The target is Putative Immunity protein 63 from Marinoscillum, possibly a single domain of it.

Target sequence: MTIEEVQNEMRRMAQLIGAKSDQLPTVCRLQGGGRPNINISDDGLLSYEAYERGLQVFCYTFTDLEELMYHTFQHVVPAMASAHAMEMDPSGQDFHKHFLIKKIELMSRIKPEWGQRVEDEYNQAPY

Starting nanobody, numbered sequentially along the chain: QVQLQESGGGLVQAGGSLRLSCAASGRTFNIDGDGWFRQAPGKEREFVAAISWIFGSTNYADSVKGRFTISRDNAKNTVYLQMNSLKPEDTAVYYCAAILEEPRGKYDMYWGQGTQVTVSS

Predicted complex (target, then binder):
């Protein structure tokens, strides 16, 4: 798995939902400041990581590009969905409904099964 | 469980500037984003600006683009709204909001108490 392969797949998916480059993690170019970065180890292990002031904020590892991309877009899509939901219902009374609907819509544009996966995960969350 | 407190409102002449702050306390982990809204007398509350916590990406209502800037300081759990070139039409109570991911994959929206901004001609 090369840097170019990861970048190209991420950009392809981003284009499907209209995500801009400043809404995506960097790839093998850690910037710090909490900005997410995707790292690729020599043995092909993928990580989704962030550092702030030299301290690790998080690090998740993956062996599969599709799972990495699902996790990545689970971070990208909420920002787009929250802005939509805030605009559609400034009162906040139905925010969670608009938010969920938009999140499913955006993930489905990338892959229909990802929209279904988001909906399934939401429905299985106990309240 | 998260508490949001706005500050920085007040009276300012048209063309002036103000900087609003919204400090978050309590349960602040997993905040996904923050927004500013405003409500003028006799009008519905309207969206002003939003910022993503992870990527820092911003979105603005058309009426404030180029004049207002949203930003955040993750270390202080504080979001800011820099308001420049203020107009009488910007007079409103300004509310901050936070969107938190609950542990079960649900999202909740929390509101501050509001701060008055008055722009005189």
């Amino acid at each position: 798995m090369t840097i170019e392969e990861v970048q190209n797949e991420m950009r392809r998916m981003a284009q499907l939902i209209g995500a801009k480059s400043d809404q995506l993690p960097t790839v093998c170019r850690l910037q710090g400041g909490g900005r997410p970065n995707i790292n690729i180890s020599d043995d092909g292990l993928l990580s989704y990581e962030a550092y702030e002031r030299g301290l690790q904020v998080f690090c998740y590892t993956f062996t599969d590009l599709e799972e990495l991309m699902y996790h990545t877009f689970q971070h990208v899509v909420p920002a787009m969905a929250s802005a939509h939901a805030m605009e559609m219902d400034p009162s906040g009374q139905d925010f969670h409904k608009h938010f969920l609907i938009k999140k499913i819509e955006l993930m489905s544009r990338i892959k229909p099964e990802w929209g279904q996966r988001v909906e399934d995960e939401y429905n299985q969350a106990p309240y | 469980q998260v508490q949001l407190q706005e500050s920085g409102g007040g009276l300012v002449q048209a063309g002036g500037s103000l900087r609003l702050s919204c400090a978050a306390s309590g349960r602040t982990f997993n905040i996904d984003g923050d927004g500013w809204f405003r409500q003028a007398p006799g009008k519905e509350r309207e969206f002003v600006a939003a910022i993503s916590w992870i990527f820092g990406s911003t979105n603005y209502a058309d009426s404030v683009k180029g004049r207002f800037t949203i930003s955040r300081d993750n270390a202080k759990n504080t979001v800011y709204l820099q308001m420049n070139s203020l107009k009488p039409e910007d007079t409103a109570v300004y509310y901050c909001a936070a969107i938190l991911e609950e542990p079960r994959g649900k999202y909740d929206m929390y509101w501050g108490q509001g701060t008055q901004v008055t722009v005189s001609s």

Every structure and binding outcome described here is a computational prediction rather than a measurement.

## Mutant 1: I99L/K106D

The predicted effect of I99L/K106D on binding is detrimental. In the baseline's CDR3, Ile99 rests against target Ser82, Met86 and Phe95, and Lys106 against target Tyr122 and Tyr127. The mutant cannot be placed reliably, so either the reshaped hydrophobic side chain or the charge reversal could be responsible.

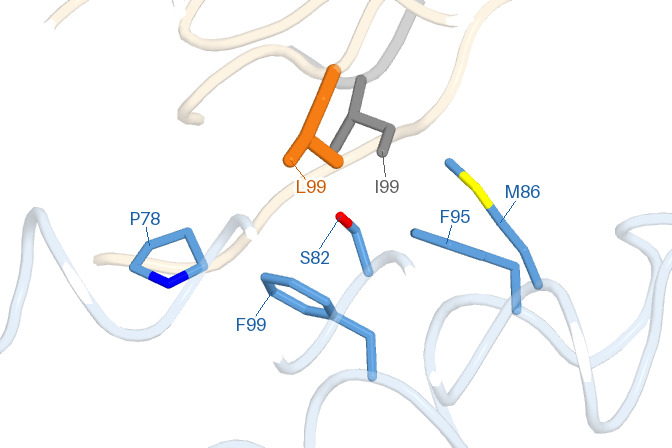
I99L near target Ser82, Met86 and Phe95, with the old side chain gray, the new one orange and target residues blue. Here and below, any dashes link polar atoms that lie close in one sampled model; the discussion ignores those that don't recur across predictions.

## Mutant 2: Y107F

Examined in silico, Y107F leaves binding about the same. The binder's CDR3 residue Tyr107 contacts target Phe99; phenylalanine keeps that contact and adds target His96 and Leu100. In this setting, the wider contact brings no net gain.

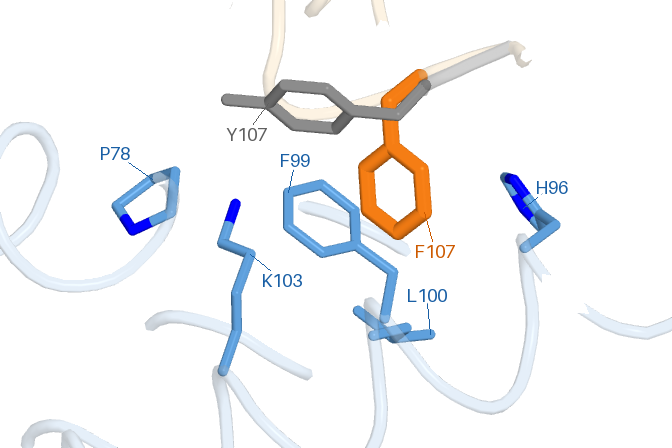
Y107F near target His96, Phe99 and Leu100.

## Mutant 3: I99V/M109P

With I99V/M109P, modelled binding drops. The binder's Ile99 and Met109 both lie against target Met86 and Phe95, and no dependable arrangement emerges once they are replaced. Valine shortens one side chain, while proline removes a long, flexible one and constrains the CDR3 backbone; this mutant alone cannot separate their effects.

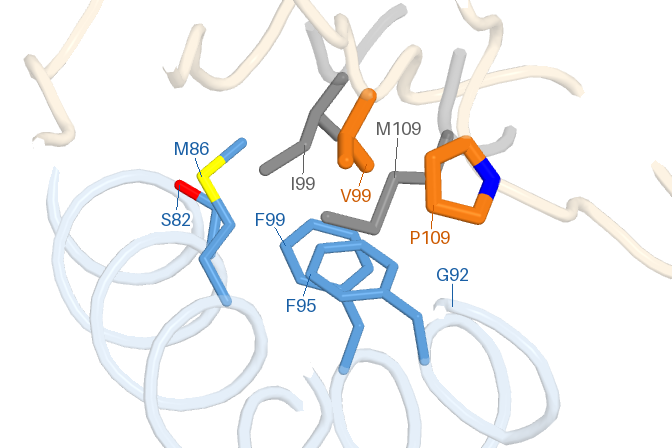
I99V/M109P near target Ser82, Met86 and Phe95.

## Mutant 4: G35A

Predicted engagement of the target wanes with G35A. The binder's Gly35, in CDR1, only grazes target Met86, yet adding a methyl group leaves the complex unresolved. The position may lack room for a side chain.

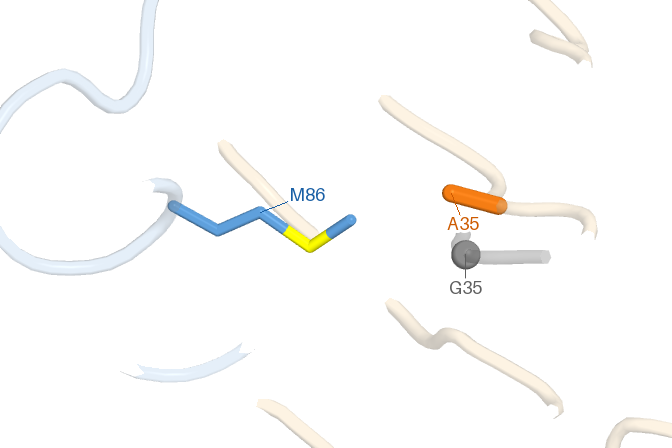
G35A near target Met86.

## Mutant 5: I99V

Against the baseline, I99V is predicted to bind far more tightly, and it is carried forward. The binder's Val99 retains target Met86 and Phe95 but gives up Ser82. A smaller branched side chain may let CDR3 settle more comfortably against these helical residues. The result also implicates M109P in the earlier double mutant's decline.

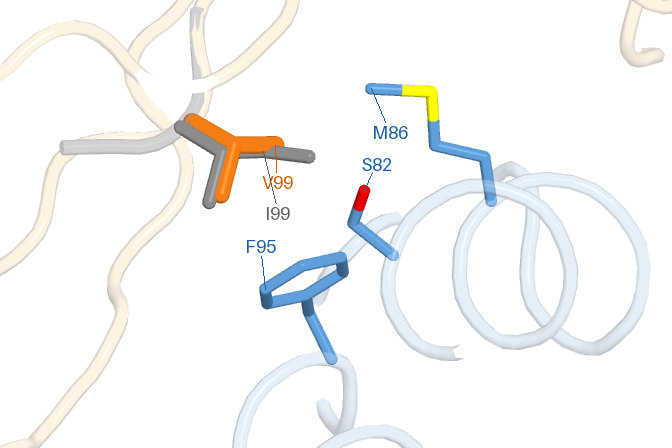
I99V near target Ser82, Met86 and Phe95.

## Mutant 6: D32L

The computed effect of D32L on binding is favorable, and it joins the baseline. The binder's Asp32, in CDR1, has no persistent partner, whereas leucine reaches target Pro78, Ser82 and Phe99. This largely nonpolar helical surface probably suits leucine because it can be covered without the cost of burying a charge.

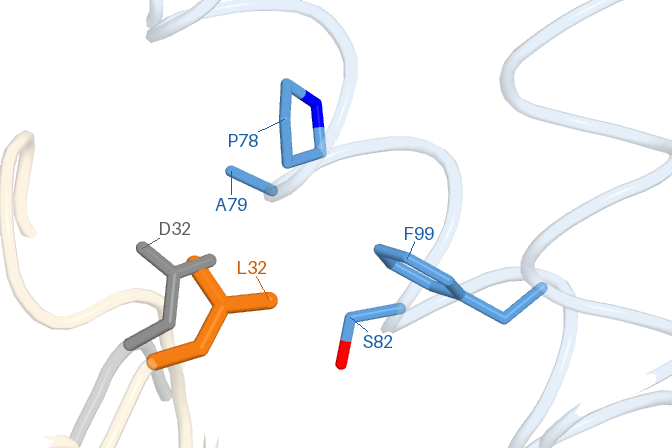
D32L near target Pro78, Ser82 and Phe99.

## Mutant 7: D34T

In silico, D34T appears to weaken binding. At this CDR1 position, aspartate and threonine alike make only marginal contact with target Met86, so the contacts do not explain the loss.

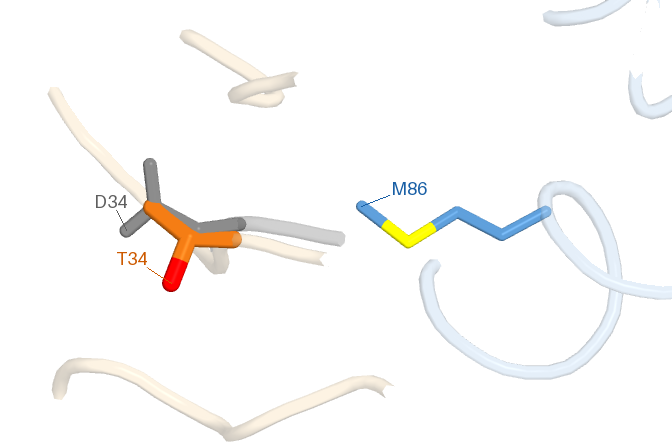
D34T near target Met86.

## Mutant 8: W53R/I54L

With W53R/I54L, binding rises according to the model, and both CDR2 changes are retained. The binder's Leu54 meets target Pro36 and His75 as isoleucine did, neither tryptophan nor arginine at binder position 53 has a steady partner, and the binder's Ser57 loses target Gln23. These contacts leave the gain unexplained, and neither change can be credited alone.

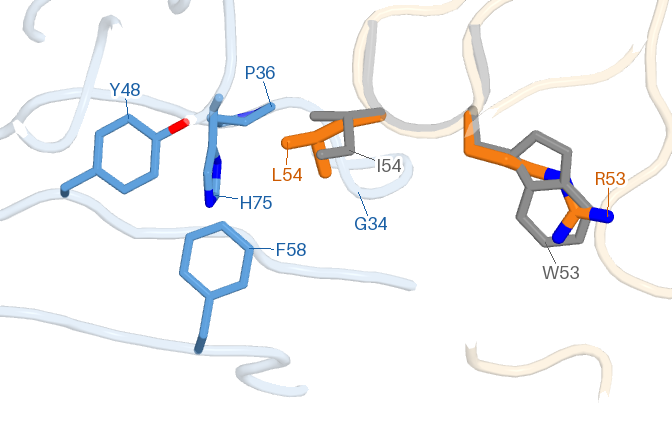
W53R/I54L near target Gly34, Pro36 and His75.

## Mutant 9: D34T

On the updated baseline, predicted engagement by the D34T mutant falls sharply. Contact with target Met86 stays marginal, while the binder's Ser57 regains target Gln23 and its Arg104 loses target Tyr127. These distant shifts suggest that the binder's Asp34 acts indirectly, perhaps by supporting the shape of the loops.

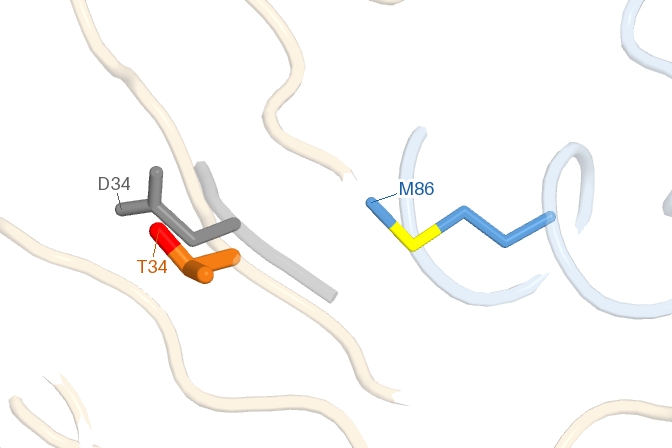
D34T near target Met86.

## Mutant 10: G105N

G105N and the baseline are predicted to bind about equally, so the baseline stands. The binder's Gly105, in CDR3, brushes target His96 and Tyr122, and asparagine adds only a light touch on target Glu121. The Ser57 and Arg104 contacts of the binder shift as with D34T, so those shifts alone are unlikely to explain that mutant's loss.

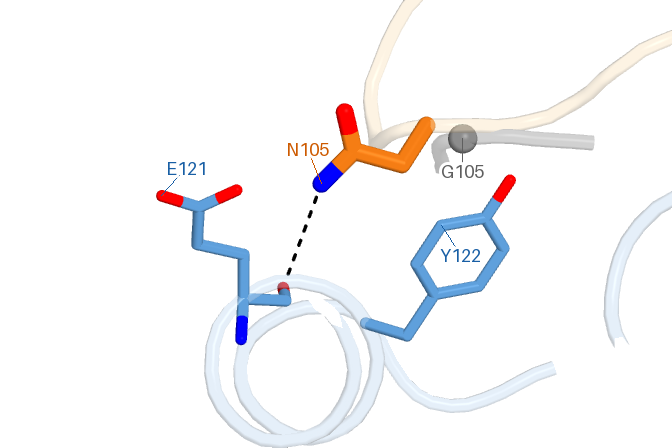
G105N near target Glu121 and Tyr122.

## Mutant 11: F55V/S57Y

The modelled effect of F55V/S57Y on binding is strongly detrimental. In the baseline's CDR2, Phe55 nestles among target Gln23, Leu24, Pro25, Pro36, His75 and Val76, while Ser57 adjoins target Asp22. The mutant has no trustworthy placement. Valine may underfill the site, tyrosine may crowd the target loop, or both.

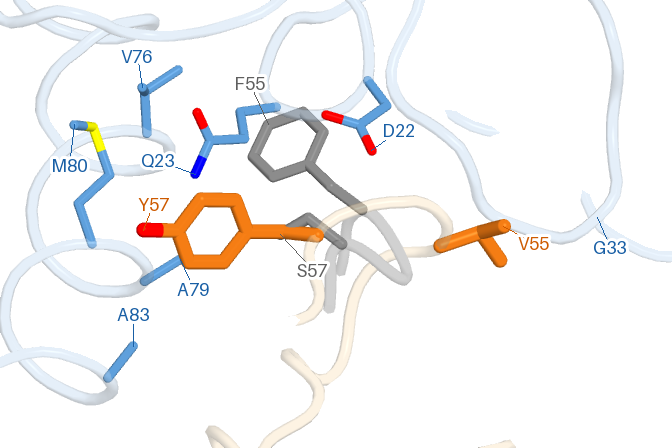
F55V/S57Y laid onto the earlier design's pose, near target Asp22, Gln23 and Val76.

## Mutant 12: D34K

Assessed computationally, D34K looks like a much weaker binder. Lysine, like aspartate, scarcely meets target Met86, and the binder's Ser57 regains target Gln23, neither of which explains the decline. Since neutral and positive replacements both fare worse, the charge or shape of Asp34 may matter within the nanobody itself.

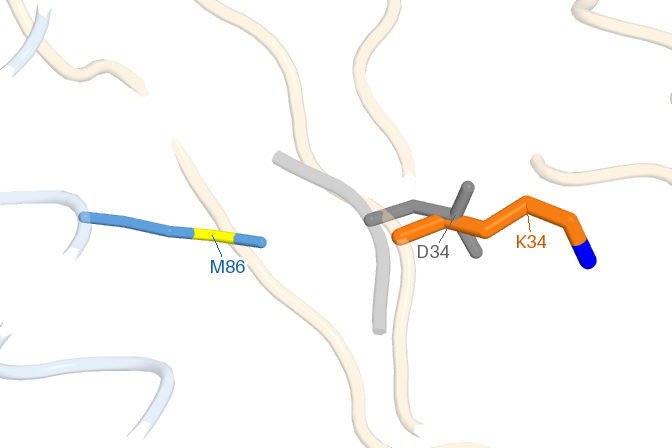
D34K near target Met86.

## Mutant 13: F55Y/D108E

With F55Y/D108E, predicted binding drops steeply. The binder's Phe55 occupies the largely nonpolar site around target Leu24, Pro36 and Val76, whereas its Asp108, in CDR3, only skims target Phe95 and His96. The mutant's position on the target is uncertain. Burying a hydroxyl could be costly, but the longer acidic side chain may also contribute.

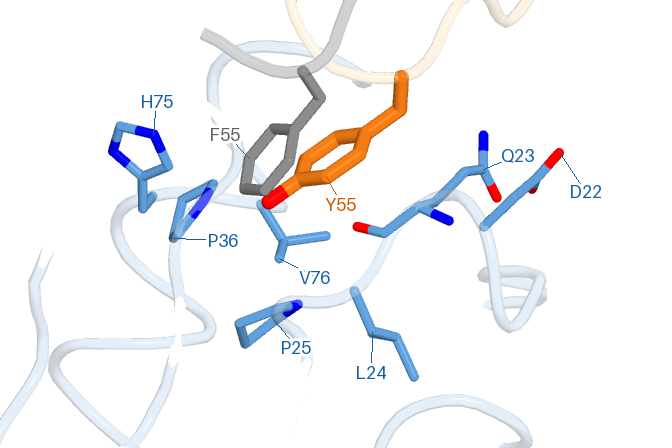
F55Y near target Leu24, Pro25, Pro36, His75 and Val76.

## Mutant 14: G35I

Modelled engagement of the target wanes markedly with G35I. The binder's glycine lies just within reach of target Met86, and isoleucine, like alanine before it, yields no reliable complex. Both results suggest a need for the small size or backbone freedom of glycine.

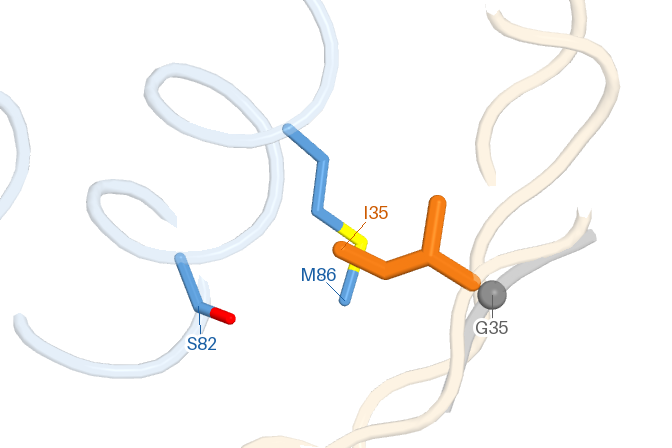
G35I laid onto the earlier design's pose, near target Ser82 and Met86.

## Mutant 15: Y107F

Against the present baseline, Y107F is predicted to bind far more weakly. The binder's Tyr107 now contacts target Phe95 and Phe99 and forms a backbone hydrogen bond to target His96. Phenylalanine keeps only Phe99, its backbone bonds to target Tyr127 instead, and the binder's Arg104 loses Tyr127. The same change was neutral earlier, which suggests that tyrosine matters to the CDR3 arrangement reached through the intervening changes.

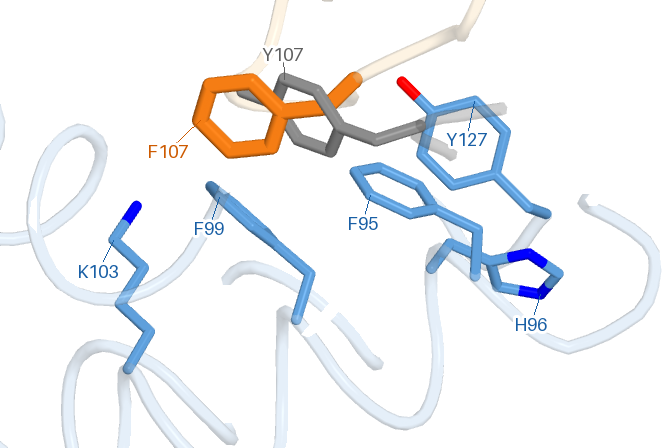
Y107F near target Phe95, His96, Phe99 and Tyr127.

## Mutant 16: S57H

The predicted effect of S57H on binding is severely detrimental. The binder's Ser57 sits against Asp22 in a target loop, and with histidine the complex cannot be modelled with confidence. A ring may be too bulky here, a reading consistent with F55V/S57Y.

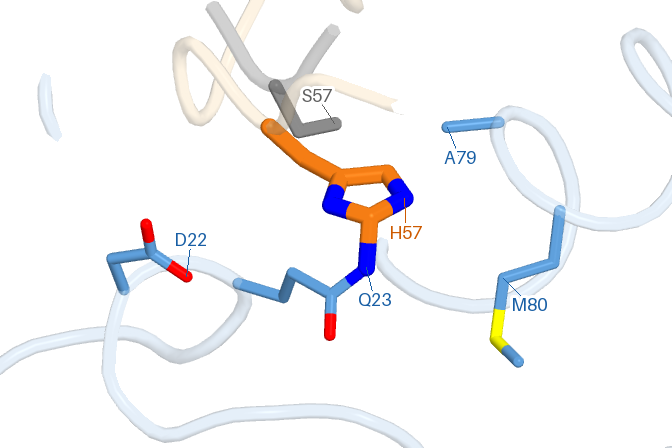
S57H near target Asp22 and Gln23.

## Mutant 17: G33S

In silico, G33S appears to improve binding, and it is kept. The binder's Gly33, in CDR1, makes only glancing contact with target Met86, whereas serine forms a hydrogen bond to target Ser82. The binder's Ser57 also regains target Gln23, but weaker mutants share that contact, making the new hydrogen bond the likelier explanation.

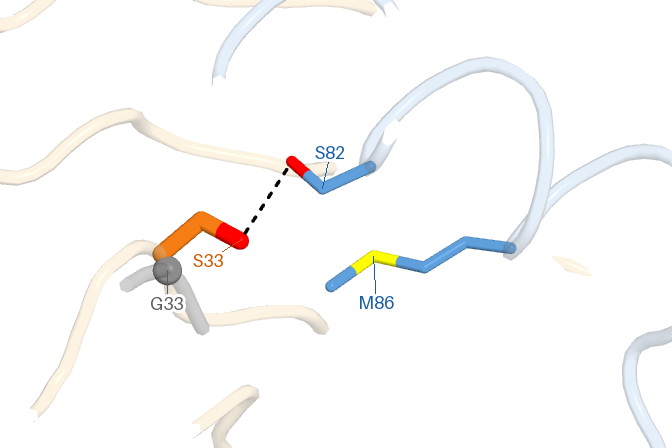
G33S near target Ser82 and Met86.

## What the predictions favor

The best design overall is D32L/G33S/W53R/I54L/I99V, which has a confidently modelled interface and is predicted to bind far better than the starting nanobody.

Final sequence: QVQLQESGGGLVQAGGSLRLSCAASGRTFNILSDGWFRQAPGKEREFVAAISRLFGSTNYADSVKGRFTISRDNAKNTVYLQMNSLKPEDTAVYYCAAVLEEPRGKYDMYWGQGTQVTVSS

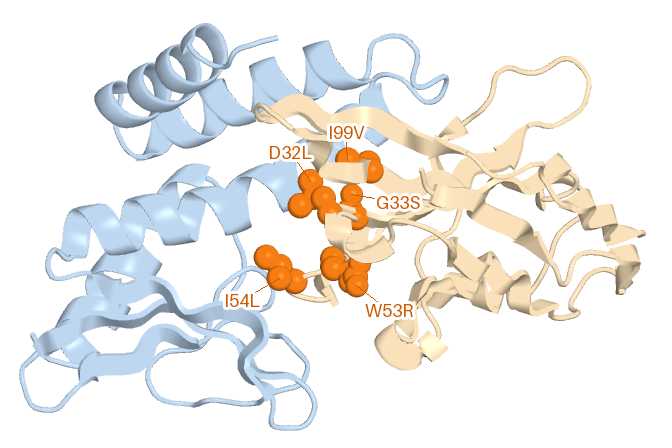
The whole final complex, with the target pale blue, the binder pale orange and side chains that differ from the start as orange spheres.

The predictions favor well-fitted hydrophobic side chains against the target's helices. In the binder, these are leucine at 32 against target Pro78 and Phe99, compact valine at 99 with Met109 against target Phe95, and Tyr107 against target Phe99. A small polar side chain at binder position 33 supplies a hydrogen bond to target Ser82.

In CDR2, Phe55 fills the site formed by target Gln23 to Pro25, Pro36, His75 and Val76, flanked by the binder's Leu54 and a small Ser57. Leu54 is supported only together with Arg53, and Phe55 is varied only alongside other changes. The binder's framework residues Phe37, Arg45, Phe47 and Trp111 cover target Met86, Glu87 and Pro90, and its Arg104 holds target Ala125 to Tyr127, although none of these is varied.

The models argue against replacing the binder's Asp34 or Gly35, despite their slight contact with the target. They also disfavor a bulky ring at binder position 57, probably proline at 109 and, once the other changes are present, phenylalanine at 107.